Engineer: A histidine sits between a pair of leucines and a run of polar and acidic residues on our target, a DivIVA domain-containing protein from Kroppenstedtia.

The target is: MLTLLDLHNQEFRRAFRGYDCEEVDTYMVQVIESYEIMTRRADWSLEQGVPVTAEGKRLLSPLEIHNQEFKRKFRGYDMDHVNDFLDRVIQSMEQLIQEKDNS

The starting minibinder, our first baseline, is: PEELKGLDPKARELVKKVLEAFPDPNEEDELDIFRALYALFKEEGQSPKDYAKALKALRRILKKHLKKKREEEGEENN

In silico complex, binder last:
């Protein structure tokens, strides 16, 4: 399972054709925000498969991350590298969701 | 620092504030440093785009600093 520090430290290699770096970098901010809440707070729950805080703030779900698309750019981030990391984020979030149901 | 040259002046100021709060960080400080950066950027109403750029700069500074500390510790272990 990924740690918050893993998310903060993740760097993506460049490829000749890849994902828009700015879009990926900005999206990772949303991932970090959701992951911090899911790992450090106890007052979130699922509403129709979407994690939400007690205040009603919607967090990123595994499904939303799976479906996220990025623009393509010359010398952007390696698409496989980004996709592989986001798959690890998804797996970690699914584990957090399962642990919440079992506690 | 060269890593900060691509940041707008406000973002650069905030990164410098975080670095000043942690003048000789070790590996155990990393998460606290990153969380401090996020807190400052959110408090100052900075955009996610500006935060993402600042995060990359801070990460590079920390990686360089920690690599140097690790090399110095390895030399003393002999």
């Amino acid at each position: 399972m990924l740690t918050l520090l893993d998310l903060h430290n993740q760097e993506f290699r460049r490829a000749f054709r890849g994902y828009d770096c700015e879009e990926v970098d900005t999206y990772m901010v949303q991932v970090i925000e959701s992951y911090e809440i899911m790992t450090r707070r106890a007052d979130w729950s699922l509403e129709q498969g979407v994690p939400v805080t007690a205040e009603g703030k919607r967090l990123l779900s595994p499904l939303e991350i799976h479906n996220q698309e990025f623009k393509r750019k010359f010398r952007g981030y390696d698409m496989d590298h980004v996709n592989d990391f986001l798959d690890r984020v998804i797996q970690s979030m699914e584990q957090l969701i399962q642990e919440k149901d079992n506690s | 620092p060269e890593e900060l040259k691509g940041l707008d002046p406000k973002a650069r100021e905030l990164v410098k504030k975080v670095l000043e709060a942690f003048p000789d960080p070790n590996e155990e400080d990393e998460l606290d440093i990153f969380r401090a950066l996020y807190a400052l950027f959110k408090e100052e109403g900075q955009s996610p785009k500006d935060y993402a750029k600042a995060l990359k700069a801070l990460r590079r500074i920390l990686k360089k600093h920690l690599k140097k500390k690790r090399e110095e510790e390895g030399e003393e272990n002999n």

Analyst: That is target H8, and the binder's second and third helices meet the surface around it. All structures and effects on binding here come from a prediction model, with none measured in a laboratory.

Engineer: The first trial combines K42->F, K49->L, L55->T and R59->E. K42 lies near target K57, K49 pairs with target E22, and L55 grazes target H8 and I32. R59 bridges to target E11, touches N9 and hydrogen-bonds to the backbone of H8 and Q10.

Analyst: It ranks far worse, with no reliable pose. Losing two salt bridges and placing an acid beside target E11 may explain it, but no mutation is isolated.

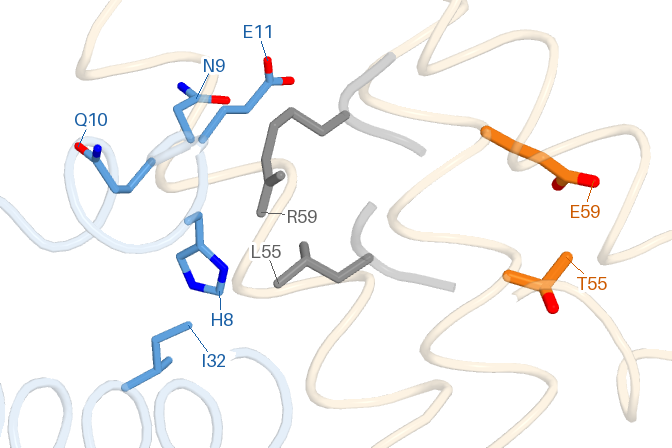
R59->E and L55->T overlaid on the baseline pose near target H8, E11 and I32, with old side chains gray, new ones orange and target residues blue. These views use one predicted model apiece and draw its polar contacts as dashes; the text follows the consensus of the predictions, so the two can differ.

Engineer: What about Y38->M? That second-helix tyrosine rests against target E33 and hydrogen-bonds to it.

Analyst: Predicted binding is essentially unchanged, so the baseline stays. Methionine lies against target I32 and E36, perhaps offsetting the lost bond.

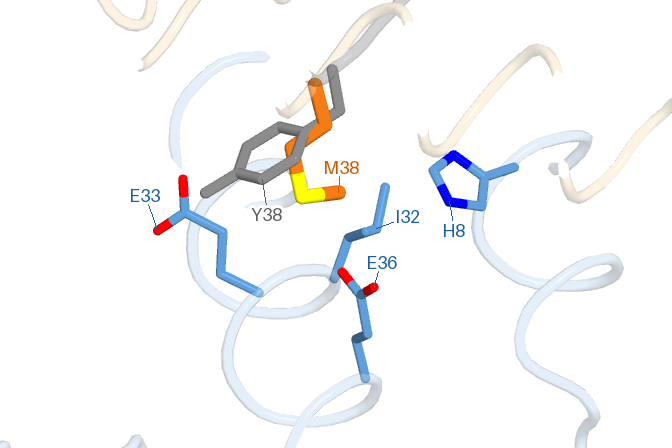
Y38->M beside target I32, E33 and E36.

Engineer: And E30->D, L31->I, Y51->L and R59->I? E30 touches target L5 and bonds to N9, L31 covers target L4 and L5, Y51 meets target V29, and R59 pairs with target E11.

Analyst: Predicted binding is much weaker, and no convincing complex forms. Isoleucine cannot keep the arginine's salt bridge, though any of the four could contribute.

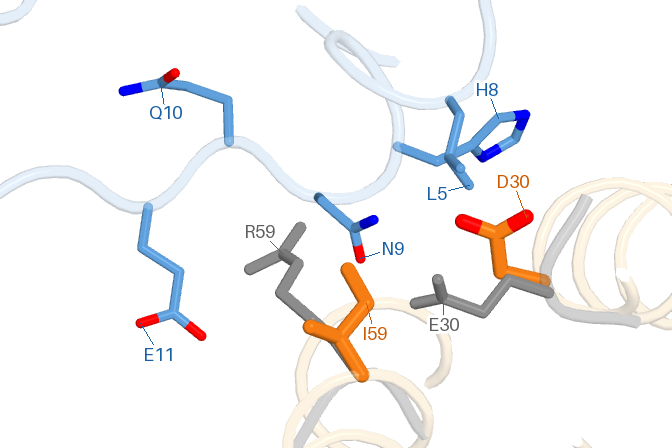
R59->I and E30->D overlaid on the baseline pose near target L5, N9 and E11.

Engineer: What does K56->E do? This third-helix lysine pairs with target D25, hydrogen-bonds to target Y77 and sits near target R14.

Analyst: The design ranks far worse and has no dependable pose. Repulsion from D25 probably outweighs any attraction to R14.

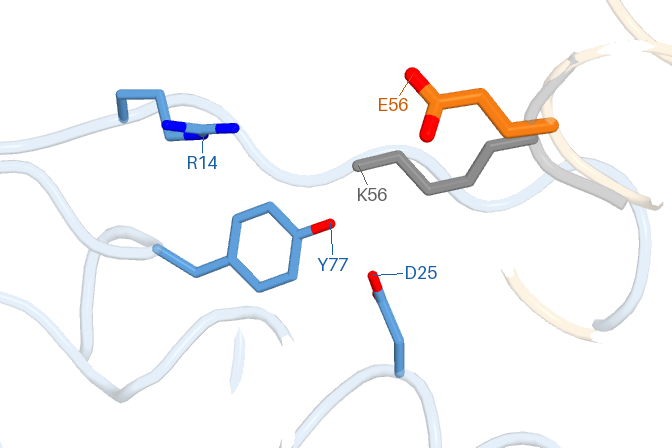
K56->E among target R14, D25 and Y77.

Engineer: Next come E30->L and F34->L. Both old residues contact target L5 and N9, and the ring also lies against target H8.

Analyst: Predicted binding is sharply reduced, leaving the placement uncertain. Leucines supply neither a hydrogen-bonding side chain nor a broad aromatic face, and either loss could matter.

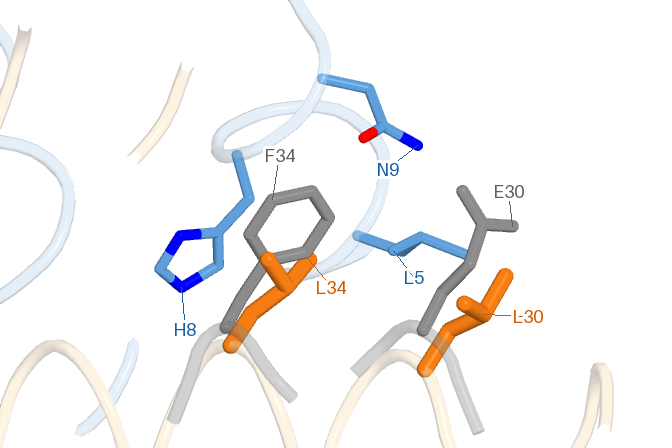
F34->L and E30->L by target L5, H8 and N9.

Engineer: How about F34->Y, on that same patch of target L5, H8 and N9?

Analyst: Predicted binding is stronger, and this becomes the baseline. Tyrosine keeps the packing and adds a hydrogen bond to target N9, the likely benefit of putting a hydroxyl on the ring. Elsewhere, binder L55 settles against target H8, while binder K63 loses its bridge to target E11.

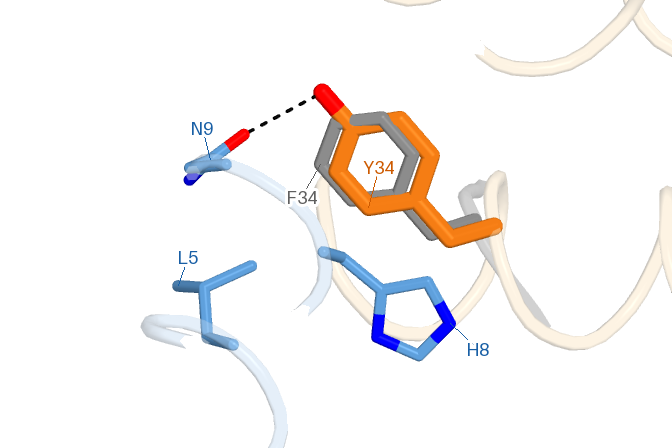
F34->Y against target L5, H8 and N9.

Engineer: What of L31->F with R35->A? L31 covers target L4 and L5, while R35 pairs with target E36 and leans on the like-charged target R40.

Analyst: That ranks far worse, without a trustworthy pose. The ring may fit poorly against the leucines, but its effect cannot be separated from the alanine's.

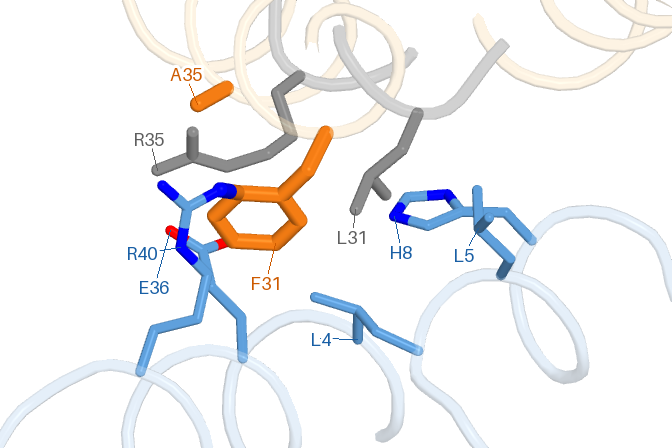
L31->F and R35->A near target L4, L5, E36 and R40.

Engineer: And L31->G alone, opposite those two target leucines?

Analyst: Predicted binding is much weaker, with no settled placement. Glycine removes the hydrophobic side chain and may also loosen the second helix.

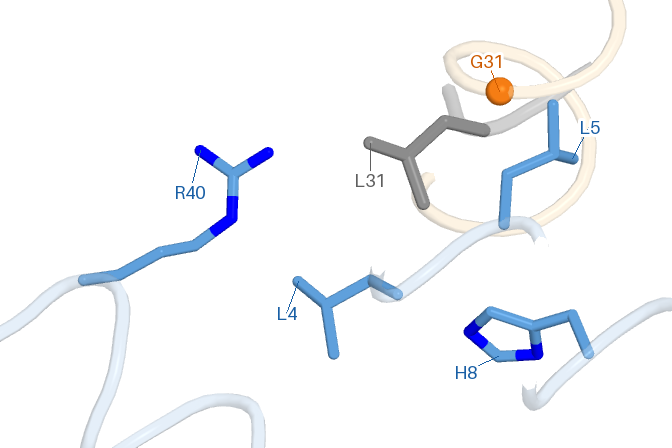
L31->G opposite target L4 and L5.

Engineer: Back at the tyrosine bonded to target E33, how does Y38->K fare?

Analyst: It ranks worse. Lysine bridges to target E36, and binder E30 and K63 regain their bonds to target N9 and E11, but binder Y34 loses its packing against N9. Since methionine is tolerated, packing at position 38 may matter more than charge pairing.

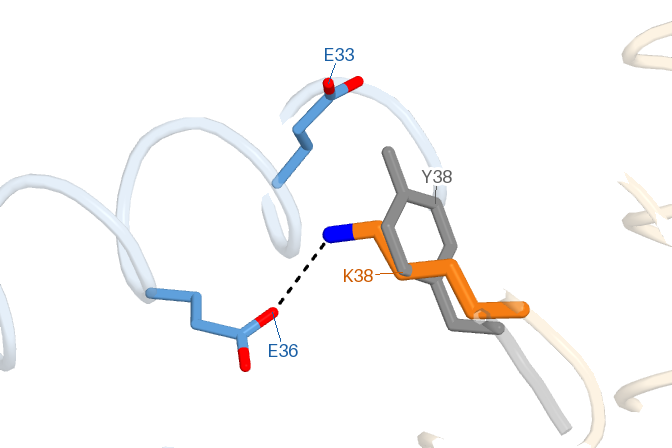
Y38->K beside target E33 and E36.

Engineer: What happens with K56->G, at the lysine that contacts target D25 and Y77?

Analyst: Predicted binding is reduced. Glycine makes no lasting contact, and binder Y34 and R35 lose packing against target N9 and R40. Together with the glutamate result, this suggests the lysine's salt bridge and hydrogen bond are valuable.

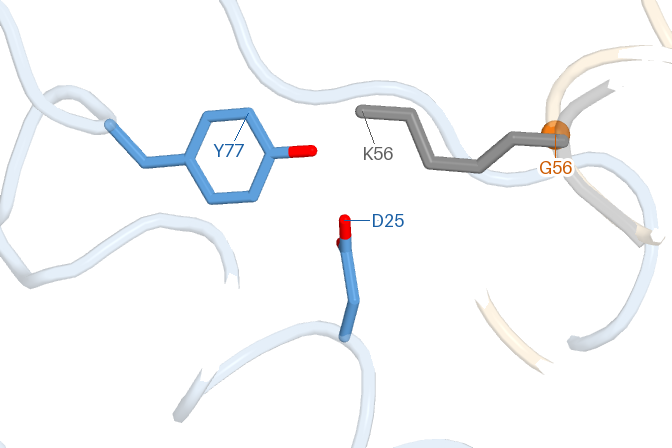
K56->G near target D25 and Y77.

Engineer: Consider E30->I, L31->M, A52->E and R59->V. The first two old residues touch the target's leucine patch, A52 sits against target D25, and R59 reaches target H8, N9 and E11.

Analyst: The combination ranks far worse and yields no credible pose. An acid facing D25 and the lost arginine are plausible causes, though neither is tested alone.

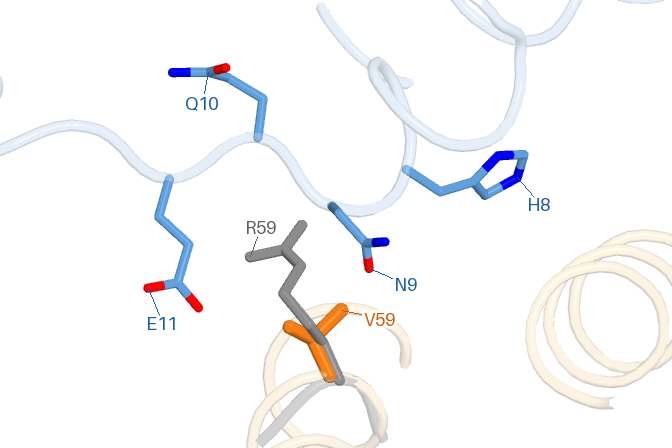
R59->V overlaid on the baseline pose near target H8, N9, Q10 and E11.

Engineer: And K49->R, where the third-helix lysine forms a salt bridge with target E22?

Analyst: It ranks about the same, so lysine stays. Arginine keeps both bridge and packing, suggesting either positive side chain serves.

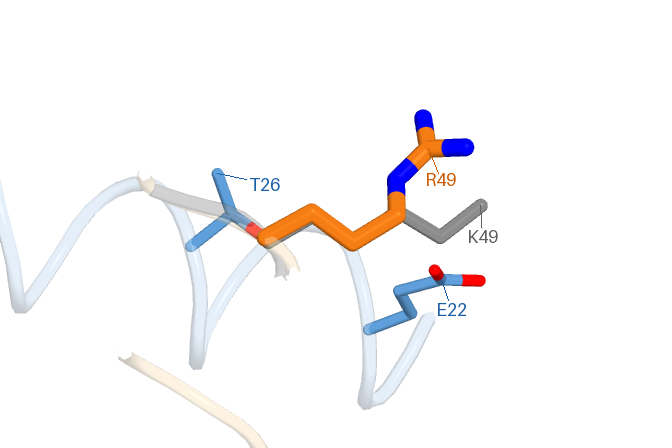
K49->R beside target E22 and T26.

Engineer: How do E30->Q and L55->H do? In this baseline, E30 only rests against target L5, and L55 against target H8.

Analyst: Predicted binding is improved, and both carry forward. Glutamine keeps the L5 contact and hydrogen-bonds to target N9, while histidine both packs against H8 and hydrogen-bonds to it. Binder K53 and K63 gain bridges to target E22 and E11, although binder Y34 loses packing against N9. The added polar pairing probably helps, but neither mutation can claim the credit alone.

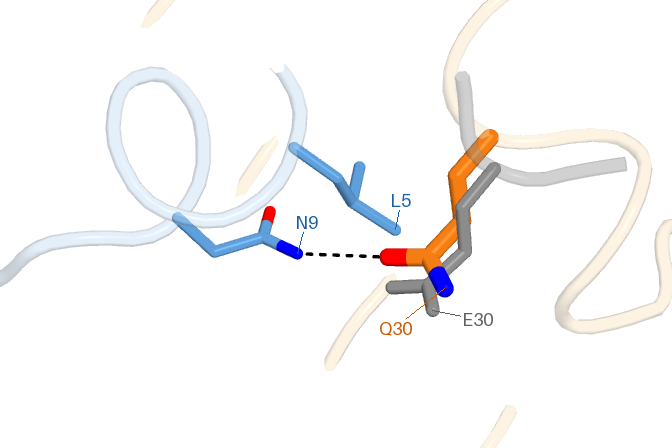
E30->Q next to target L5 and N9.

Engineer: What about R35->S, at the arginine contacting target E36 and R40?

Analyst: Predicted binding is about unchanged, and the baseline holds. Serine hardly reaches either residue, so losing an attraction and a repulsion together may cancel out.

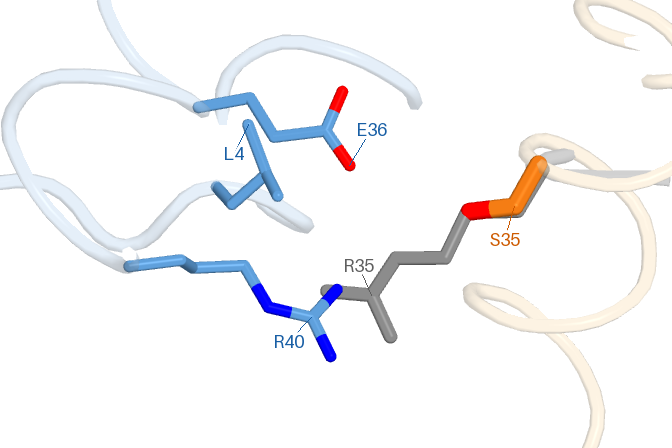
R35->S near target L4, E36 and R40.

Engineer: Suppose R35->S comes with A11->P, Q46->M and P48->L. Binder A11, in the first helix, and Q46, in a loop, have no stable target contact. P48, in the third helix, just brushes target T26 and V29.

Analyst: This ranks better, and all four enter the baseline. Leucine nestles against target T26, V29 and Q30, while serine makes scant contact and the new proline and methionine make none that persists. Binder A52 and H55 gain packing against target V29, and binder K56 against target D25, though binder R59 loses its backbone bond to target H8. Leucine's larger nonpolar surface is a plausible explanation, but it is not isolated.

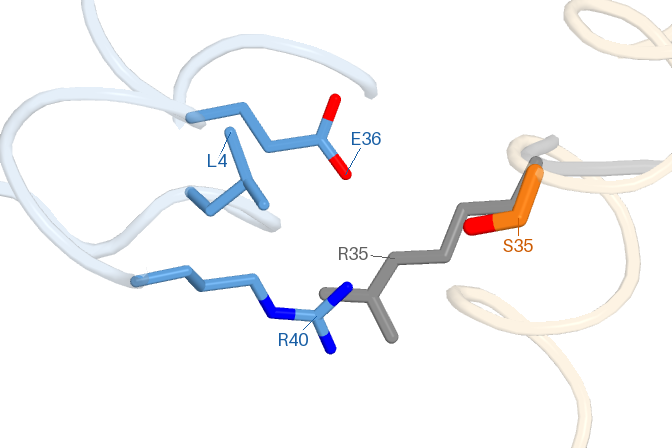
R35->S in the combined variant, with target L4, E36 and R40.

Engineer: And K16->E with N77->P? These binder residues, in the first and third helices, have no consistent target partner.

Analyst: The ranking is about level, and neither is kept. They still make no lasting contact, which may be why, although binder A52 picks up target T26.

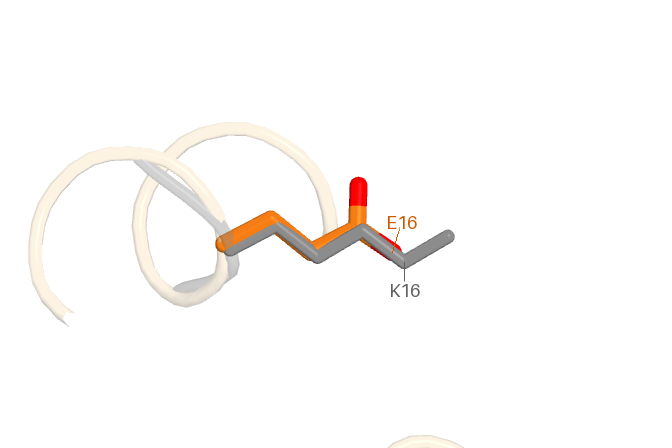
K16->E, with no target residue close enough to draw.

Engineer: What does N26->G do, at a binder loop position without steady target contact?

Analyst: Predicted binding is effectively unchanged, so asparagine remains. Glycine finds no partner either, as expected outside the interface.

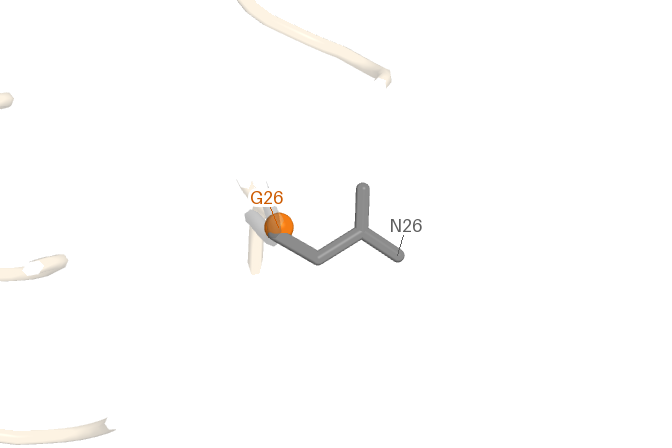
N26->G, with no target residue within drawing range.

Engineer: Which design comes out best?

Analyst: The one carrying A11->P, E30->Q, F34->Y, R35->S, Q46->M, P48->L and L55->H. It ranks far better than the start and has a confidently predicted interface.

Its sequence is: PEELKGLDPKPRELVKKVLEAFPDPNEEDQLDIYSALYALFKEEGMSLKDYAKAHKALRRILKKHLKKKREEEGEENN

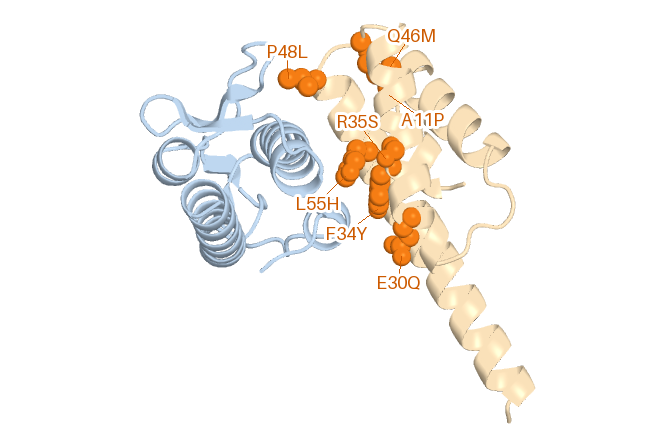
The final complex, with the target pale blue, the binder pale orange and side chains changed from the start as orange spheres.

Engineer: So what does this target want from a binder?

Analyst: The predictions favor packing combined with hydrogen bonds around target H8 and N9, supplied by binder Q30, Y34 and H55, with only the tyrosine's benefit isolated. They favor leucine at binder position 31 against target L4 and L5, and tyrosine or methionine over lysine at 38. In the best design, binder L48, Y51 and A52 cover target V29.

The target's acids are met by positive side chains: binder K49 and K53 at E22, binder K56 at D25, and binder R59 and R60 at E11. Binder position 35 tolerates serine. The predictions argue against glycine at 31 or 56 and an acid at 56. Replacing R59 also looks risky, though that evidence comes only from combined mutations.